Client: The target is the SseB protein N-terminal domain-containing protein from Methanobrevibacter.

Target sequence: MEINIEELKKVTLYCPTYKVDDDMNFIAFGDENNFKIAVFTTEEKYEAGYEYLKLDQQEQEYSLYTTDMELFIELAVNDDGFSGLIVNLPEDNMIVDSEKLASLK

Starting binder: MITISRSKNGRRLIVEAVLDDGALLEVSKPIPNPEAYAGLSDEEWREAFRPEAERTWASGLRALERMRRRARRQ

Backbone model:
């Protein structure tokens, strides 16, 4: 299979977020200097992750936001603390490093 | 435009729509004292929660715009 950069940039990602004050934040693992963001490639994968992450049990406001890979490519270029994506927790648990994302720019 | 619903267990308000750029946004927040509304039909419930849903949606859009700007900075 041959994937060109334009097709890879069009992958739709389902991105859970939570709200702190007036800010929306992705679900992240790690710390401010080395964090990965949880995303999902299908709604079915998101539903499994929603239960795994126990989002239904939280007191917080949560949002599901869909976007493309370009948002995370830009984040990889602009935020040195961002180290990559964790895709489809818990079923696939695939890592896409921020260096690989930045290379797609 | 926005779709207003409750979670399967009735404990969360859900507000969602497809945005002008084609992205989906779905906001979910807890309902204080959700048992008080357990007897309402879906239509009655939606009518009761419409003002809160509209406020929740507006706040969610604003937070999304802040997040998009932060990701693009630098």
């Amino acid at each position: 299979m041959e994937i060109n950069i334009e097709e890879l940039k069009k992958v739709t990602l389902y991105c859970p977020t939570y709200k702190v004050d007036d800010d929306m934040n992705f679900i992240a693992f790690g710390d401010e200097n080395n964090f990965k963001i949880a995303v999902f490639t299908t709604e079915e994968k998101y539903e499994a992750g929603y239960e795994y992450l126990k989002l239904d049990q939280q007191e917080q406001e949560y949002s599901l936001y869909t976007t493309d890979m370009e948002l995370f490519i830009e984040l990889a270029v602009n935020d040195d603390g961002f180290s990559g994506l964790i895709v489809n927790l818990p079923e696939d648990n695939m890592i896409v490093d921020s260096e690989k994302l930045a290379s797609l720019k | 435009m926005i779709t207003i619903s409750r979670s399967k267990n009735g404990r969360r308000l859900i507000v969602e729509a497809v945005l002008d750029d084609g992205a989906l946004l779905e906001v979910s927040k807890p309902i204080p004292n959700p048992e008080a509304y357990a007897g309402l039909s879906d239509e009655e419930w939606r009518e009761a929660f419409r003002p809160e849903a509209e406020r929740t949606w507006a706040s969610g859009l604003r937070a999304l715009e802040r997040m998009r700007r932060r990701a693009r900075r630098q």

Consultant: All structures and binding outcomes here are computational predictions, and none has been measured.

Client: Is binding to the target diminished in the binder's p.Ser59Tyr variant?

Consultant: Yes, predicted binding is greatly diminished. Ser59, in the binder's helix, hydrogen-bonds to target Lys19. With tyrosine there, the binder has no reliable placement on the target. The ring may be too large for the space. The starting design remains the incumbent.

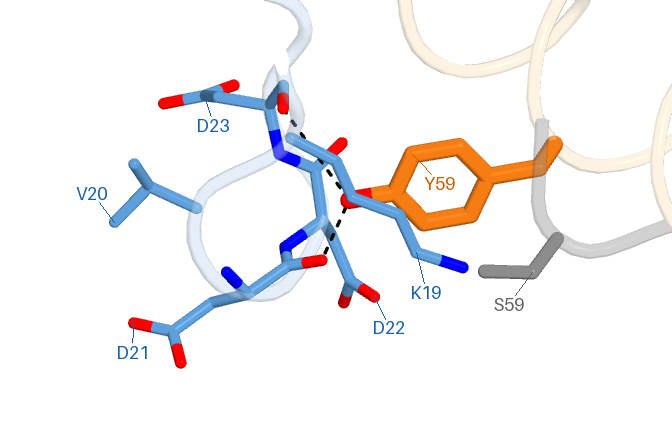
The p.Ser59Tyr edit, with the old side chain in gray, the new one in orange and target Lys19 through Asp23 in blue. These views use one predicted model apiece and draw its polar contacts as dashes; the text goes by what most predictions agree on, which may be fewer bonds.

Client: What happens to binding when the binder carries p.Glu26Asp and p.Ser59Leu?

Consultant: It probably deteriorates sharply. Binder Glu26 pairs its strand backbone with target Leu64, but the variant's docking is too uncertain to assign contacts. Leucine, like tyrosine, puts bulk in place of Ser59, a plausible cause, though the shorter acid at 26 could also matter. Neither edit is kept.

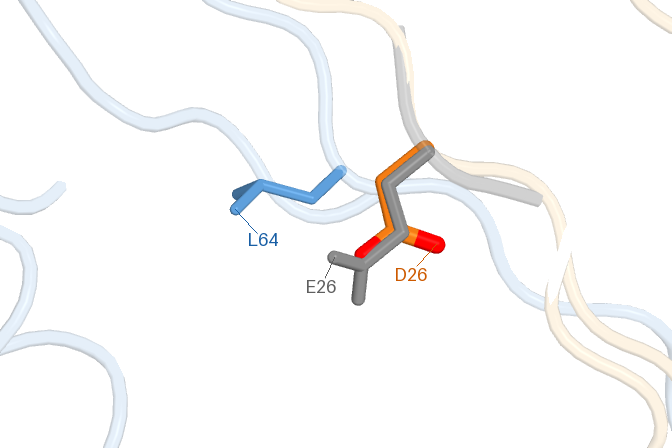
The p.Glu26Asp edit beside target Leu64, with the variant laid onto the earlier design's pose.

Client: After p.Glu26Arg, how well does this binder bind?

Consultant: Probably better than before. Arginine keeps the backbone pairing with target Leu64, rests against that leucine and forms a salt bridge with target Glu43. A positive charge seems to suit this acidic neighbor better than a negative one. Binder Arg70 also gains a salt bridge to target Asp23. This becomes the incumbent.

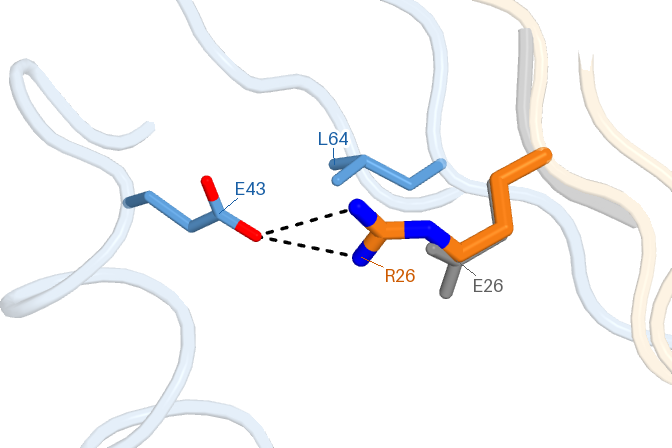
The p.Glu26Arg edit with target Glu43 and Leu64.

Client: Is binding diminished with p.Arg12Thr and p.Arg68Phe?

Consultant: Yes, it is predicted to be diminished. Binder Arg12 hydrogen-bonds to the backbone of target Gln58 and Gln60, whereas the shorter threonine only grazes target Tyr62. In the helix, Phe68 lies against target Tyr65 and Leu71 but loses arginine's hydrogen bond to Tyr65. Binder Met67 and Ala71 lose packing too. Either edit could be responsible, and both are dropped.

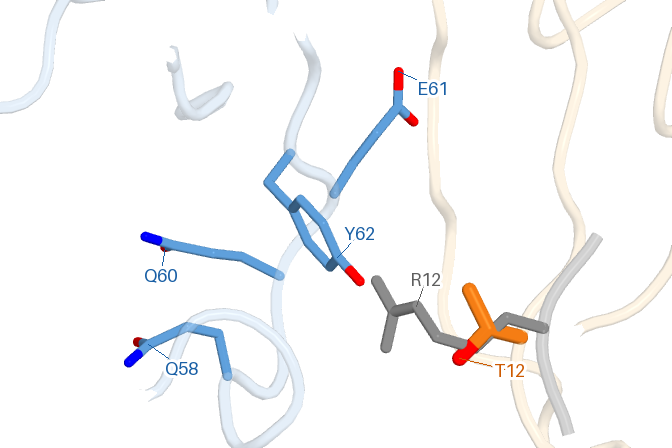
The p.Arg12Thr edit with target Gln58, Gln60, Glu61 and Tyr62.

Client: What happens to binding with p.Val27Pro?

Consultant: It probably improves. Val27, in a loop between binder strands, sits against target Glu61, while proline only brushes target Glu61, Tyr62 and Ser63. That hardly explains a gain. Proline may steady the backbone and help elsewhere, since binder Leu25 gains contact with target Tyr65, and binder Ala63 with target Lys19. Pro27 joins Arg26 in the incumbent.

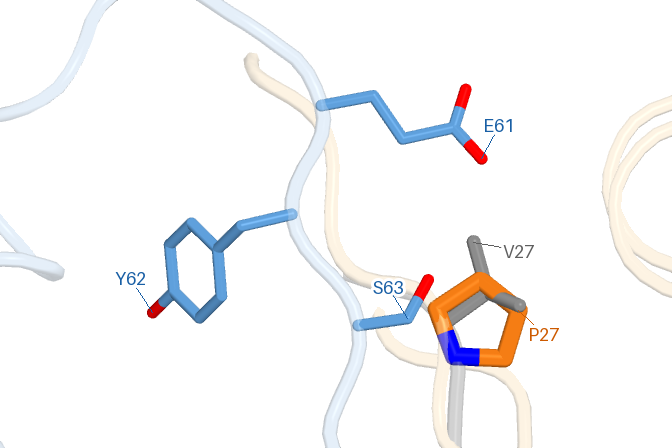
The p.Val27Pro edit with target Glu61, Tyr62 and Ser63.

Client: After p.Leu24Phe and p.Arg73Lys, how well does it bind?

Consultant: Probably far less well. On the binder's strand, Phe24 keeps leucine's packing against target Leu64 and Thr66 and its hydrogen bonds to Thr66. At the helix end, Lys73 loses only a faint touch on target Asn78. The contacts do not explain so large a drop. The incumbent stands.

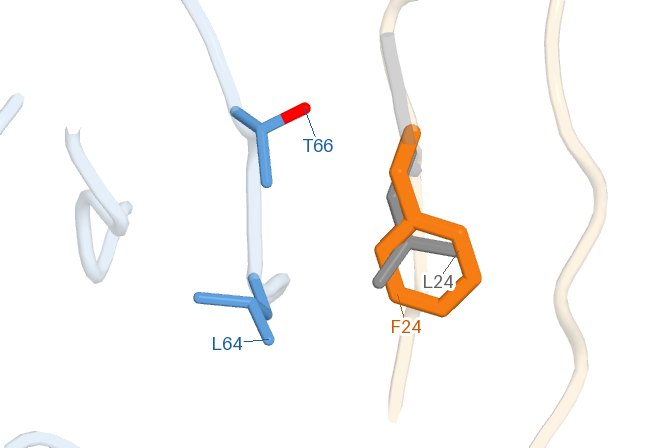
The p.Leu24Phe edit with target Leu64 and Thr66.

Client: Is binding diminished in the p.Arg70Tyr variant?

Consultant: No, it is predicted to be about the same. Binder Arg70 makes a salt bridge with target Asp23 and a hydrogen bond to the backbone of target Met24. Tyrosine instead leans on target Leu75 and hydrogen-bonds to target Asp79, while the backbone of binder Ala71 bonds to target Asn78. The exchange brings no clear benefit, so Arg70 stays.

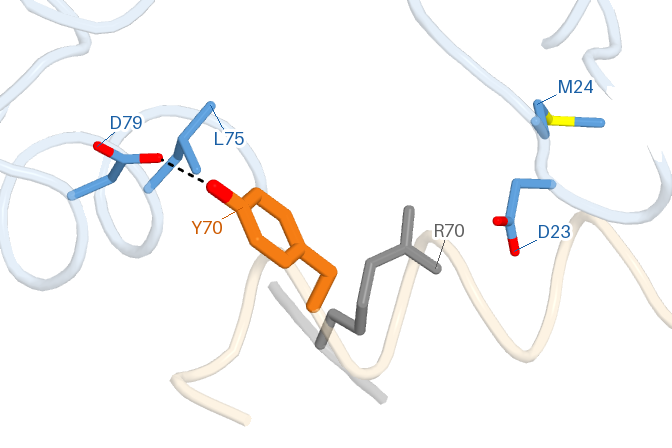
The p.Arg70Tyr edit with target Asp23, Met24, Leu75 and Asp79.

Client: What happens when the binder carries p.Leu24Trp?

Consultant: Binding probably deteriorates a great deal. Tryptophan keeps leucine's contacts and also reaches target Tyr14 and Glu43. Binder Arg26 gains a salt bridge to target Glu47, while binder Leu25 loses its hold on target Tyr65. Added contacts need not mean improvement. Together with the phenylalanine trial, this suggests that aromatic bulk fits poorly at 24, and leucine is retained.

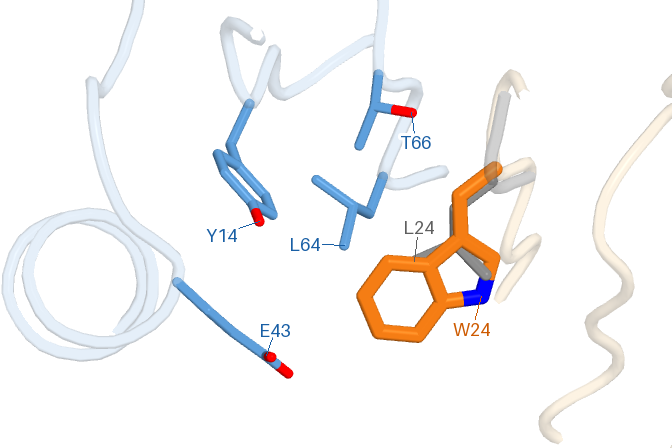
The p.Leu24Trp edit with target Tyr14, Glu43, Leu64 and Thr66.

Client: After p.Arg26Val and p.Met67Thr, how well does it bind?

Consultant: Probably much less well. Val26 preserves the pairing and packing with target Leu64 but cannot form the salt bridge to target Glu43. Binder Met67 spreads across target Met24, Phe26 and Tyr65; threonine keeps only the Phe26 packing and hydrogen-bonds to the Met24 backbone. Lost charge pairing and lost hydrophobic cover could both contribute. Neither edit is kept.

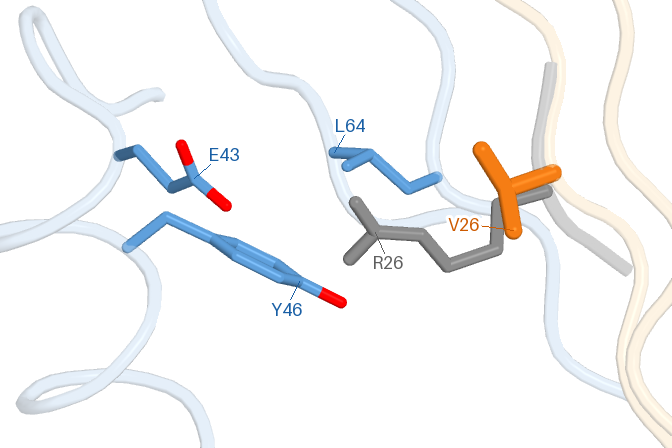
The p.Arg26Val edit with target Glu43, Tyr46 and Leu64.

Client: Is binding diminished by p.Arg72His?

Consultant: No, it is expected to stay about level. Neither arginine nor histidine makes lasting contact with the target from this spot late in the binder's helix, which probably explains the indifference. The incumbent keeps Arg72.

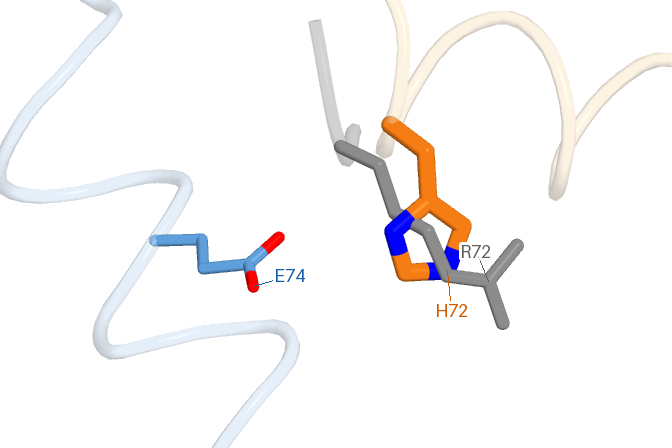
The p.Arg72His edit with target Glu74.

Client: What happens to binding with p.Arg12Leu and p.Ala63Leu?

Consultant: It probably deteriorates severely, and no dependable docked arrangement emerges. A leucine side chain cannot replace the hydrogen bonds from binder Arg12 to the backbone of target Gln58 and Gln60. Binder Ala63 nestles against target Lys19 and Met24, where leucine may be too big. This trial cannot separate those explanations, and both edits are discarded.

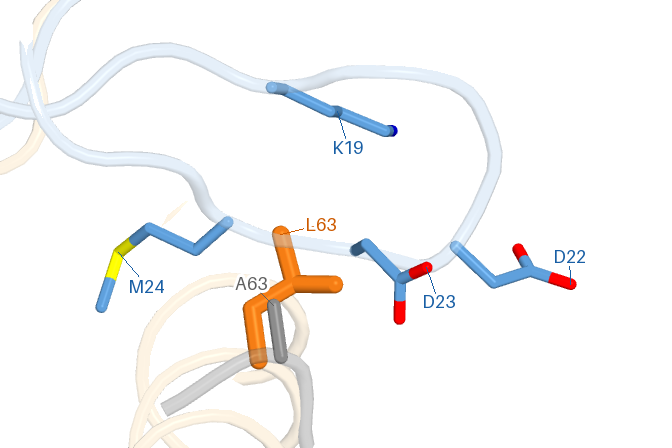
The p.Ala63Leu edit with target Lys19, Asp22, Asp23 and Met24.

Client: After p.Arg26Glu and p.Pro27Ile, how well does it bind?

Consultant: Probably far less well, with no trustworthy placement to inspect. Glutamate puts a like charge where binder Arg26 pairs with target Glu43, and isoleucine removes the loop's proline constraint. Both undo earlier gains. Yet the starting design docks with Glu26, so repulsion alone is unlikely to explain the result. Arg26 and Pro27 stay.

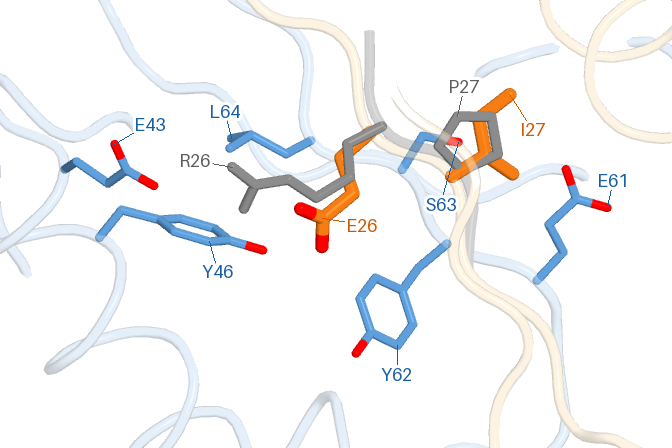
The p.Arg26Glu and p.Pro27Ile edits, laid onto the earlier design's pose, with target Glu43, Tyr46 and Glu61 through Leu64.

Client: Is binding diminished when the binder carries p.Leu64Tyr?

Consultant: Yes, heavily, according to the prediction. The binder's Leu64, in its helix, touches target Met24 and Tyr65, and tyrosine retains only Tyr65. Binder Leu25 also loses Tyr65, and binder Arg70 loses its salt bridge to target Asp23. The larger, more polar ring may unsettle the neighboring packing. The incumbent is unchanged.

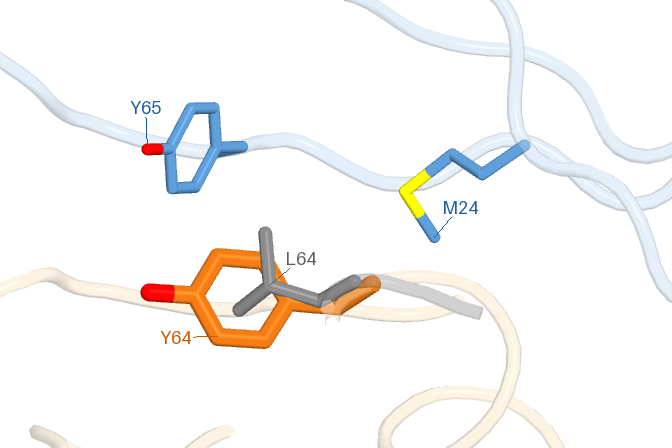
The binder's p.Leu64Tyr edit with target Met24 and Tyr65.

Client: What happens with p.Lys29His and p.Arg68Lys?

Consultant: Binding probably stays level. On the binder's strand, His29 rests against target Glu61 as lysine does. Lys68 gives up arginine's hydrogen bond and most of its contact with target Tyr65. That bond therefore looks dispensable, unless histidine compensates. Neither edit is carried forward.

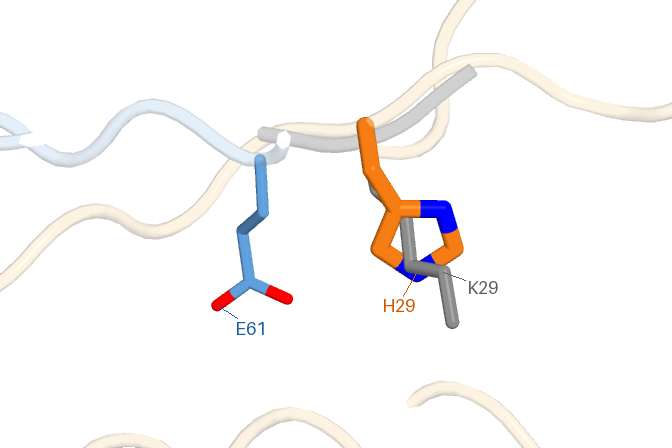
The p.Lys29His edit with target Glu61.

Client: After p.Arg70Gln, how well does it bind?

Consultant: Probably about as well as before. Glutamine loses arginine's links to target Asp23 and Met24 and forms no stable replacement. Since tyrosine is tolerated too, binder position 70 seems to contribute little, perhaps because water competes for those polar contacts. Arg70 remains.

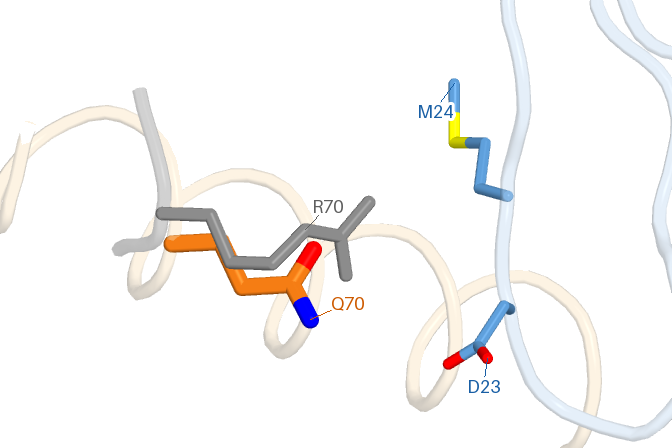
The p.Arg70Gln edit with target Asp23 and Met24.

Client: Is binding diminished with p.Leu25Phe and p.Ala71Leu?

Consultant: No, it is predicted to be enhanced. On the binder's strand, Leu25 contacts target Tyr65, whereas Phe25 lies against target Met24 and Ser63. In the helix, the new leucine keeps alanine's contact with target Leu71 and adds target Phe26. Binder Met67 and Arg70 pick up target Asn25, though Arg70 loses its salt bridge. Fuller hydrophobic packing is a likely reason, but neither edit can be credited alone. Both enter the incumbent.

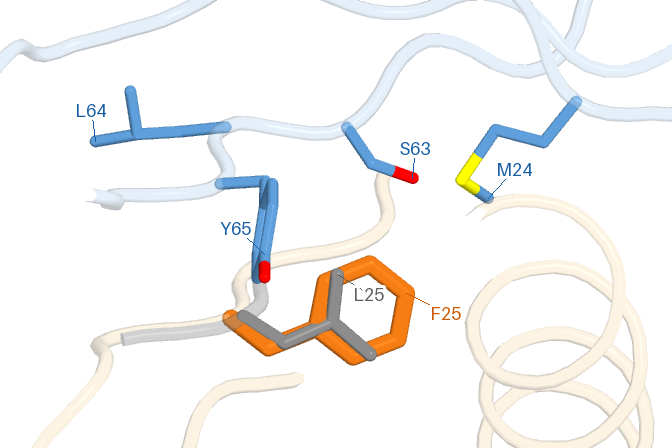
The p.Leu25Phe edit with target Met24, Ser63, Leu64 and Tyr65.

Client: What happens when the binder carries p.Pro30Met and p.Gly60Lys?

Consultant: Binding probably improves. Binder Pro30 sits against target Glu59; methionine instead lies along target Glu61 and hydrogen-bonds to it through the backbone, perhaps using the amide hydrogen that proline lacks. In the helix, Gly60 scarcely reaches target Lys19 and Met24, while lysine forms a salt bridge with the same Glu61.

Binder Arg12 shifts a hydrogen bond from target Gln60 to Asp56, and binder Ala63 and Arg66 settle against target Asp23. Binder Ser28 loses its backbone pairing with target Tyr62, and binder Ser59 its bond to target Lys19, hinting that size matters more at 59 than that bond. Engaging Glu61 may outweigh these losses, though each edit's share is unknown. Both are kept.

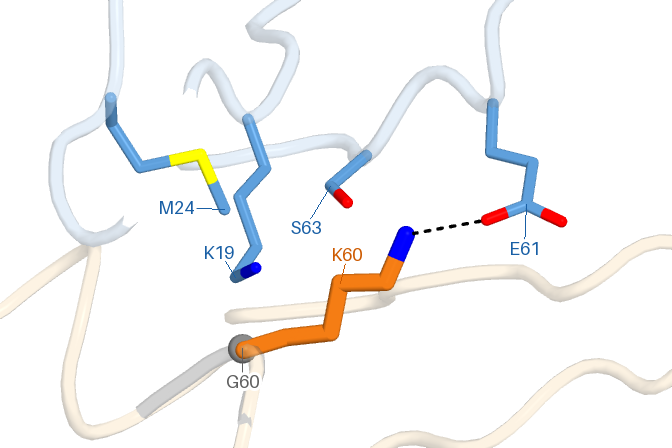
The p.Gly60Lys edit with target Lys19, Met24, Glu61 and Ser63.

Client: Which design is best overall?

Consultant: The one carrying p.Leu25Phe, p.Glu26Arg, p.Val27Pro, p.Pro30Met, p.Gly60Lys and p.Ala71Leu. It is predicted to bind far better than the start, with a confidently modelled interface.

Final binder: MITISRSKNGRRLIVEAVLDDGALFRPSKMIPNPEAYAGLSDEEWREAFRPEAERTWASKLRALERMRRRLRRQ

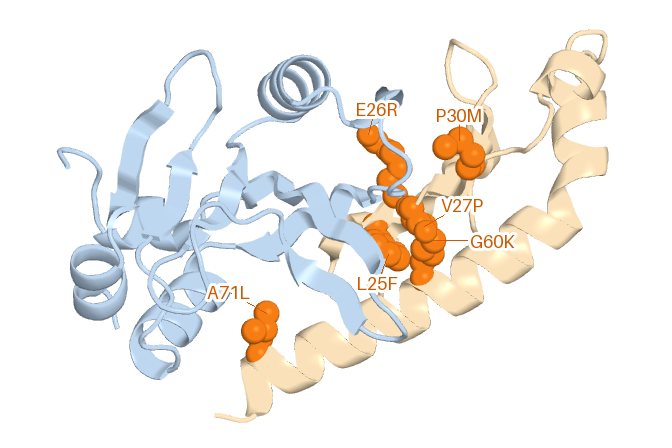
The whole final complex, with the target in pale blue, the binder in pale orange and side chains that differ from the start as orange spheres.

Client: What does this target want from a binder?

Consultant: The predictions favor a binder strand whose positions 24 and 26 pair with the backbone of target Thr66 and Leu64. Beside it, they favor hydrophobic cover for target Met24, Phe26, Tyr65 and Leu71, supplied by binder Phe25, Leu64, Met67 and Leu71.

They also favor long, positive side chains near the target's acidic regions: binder Arg26 toward target Glu43 and Glu47, binder Lys60 toward target Glu61, and binder Arg12 along the loop around target Gln58. Proline suits binder position 27, and methionine at 30 does well alongside Lys60. Binder positions 70 and 72 appear tolerant.

On the binder, the predictions argue against aromatic rings at 24 and tyrosine at 59 or 64. Less certainly, because the evidence comes from paired edits, they discourage leucine at 59 or 63, shortening Met67 and removing Arg12.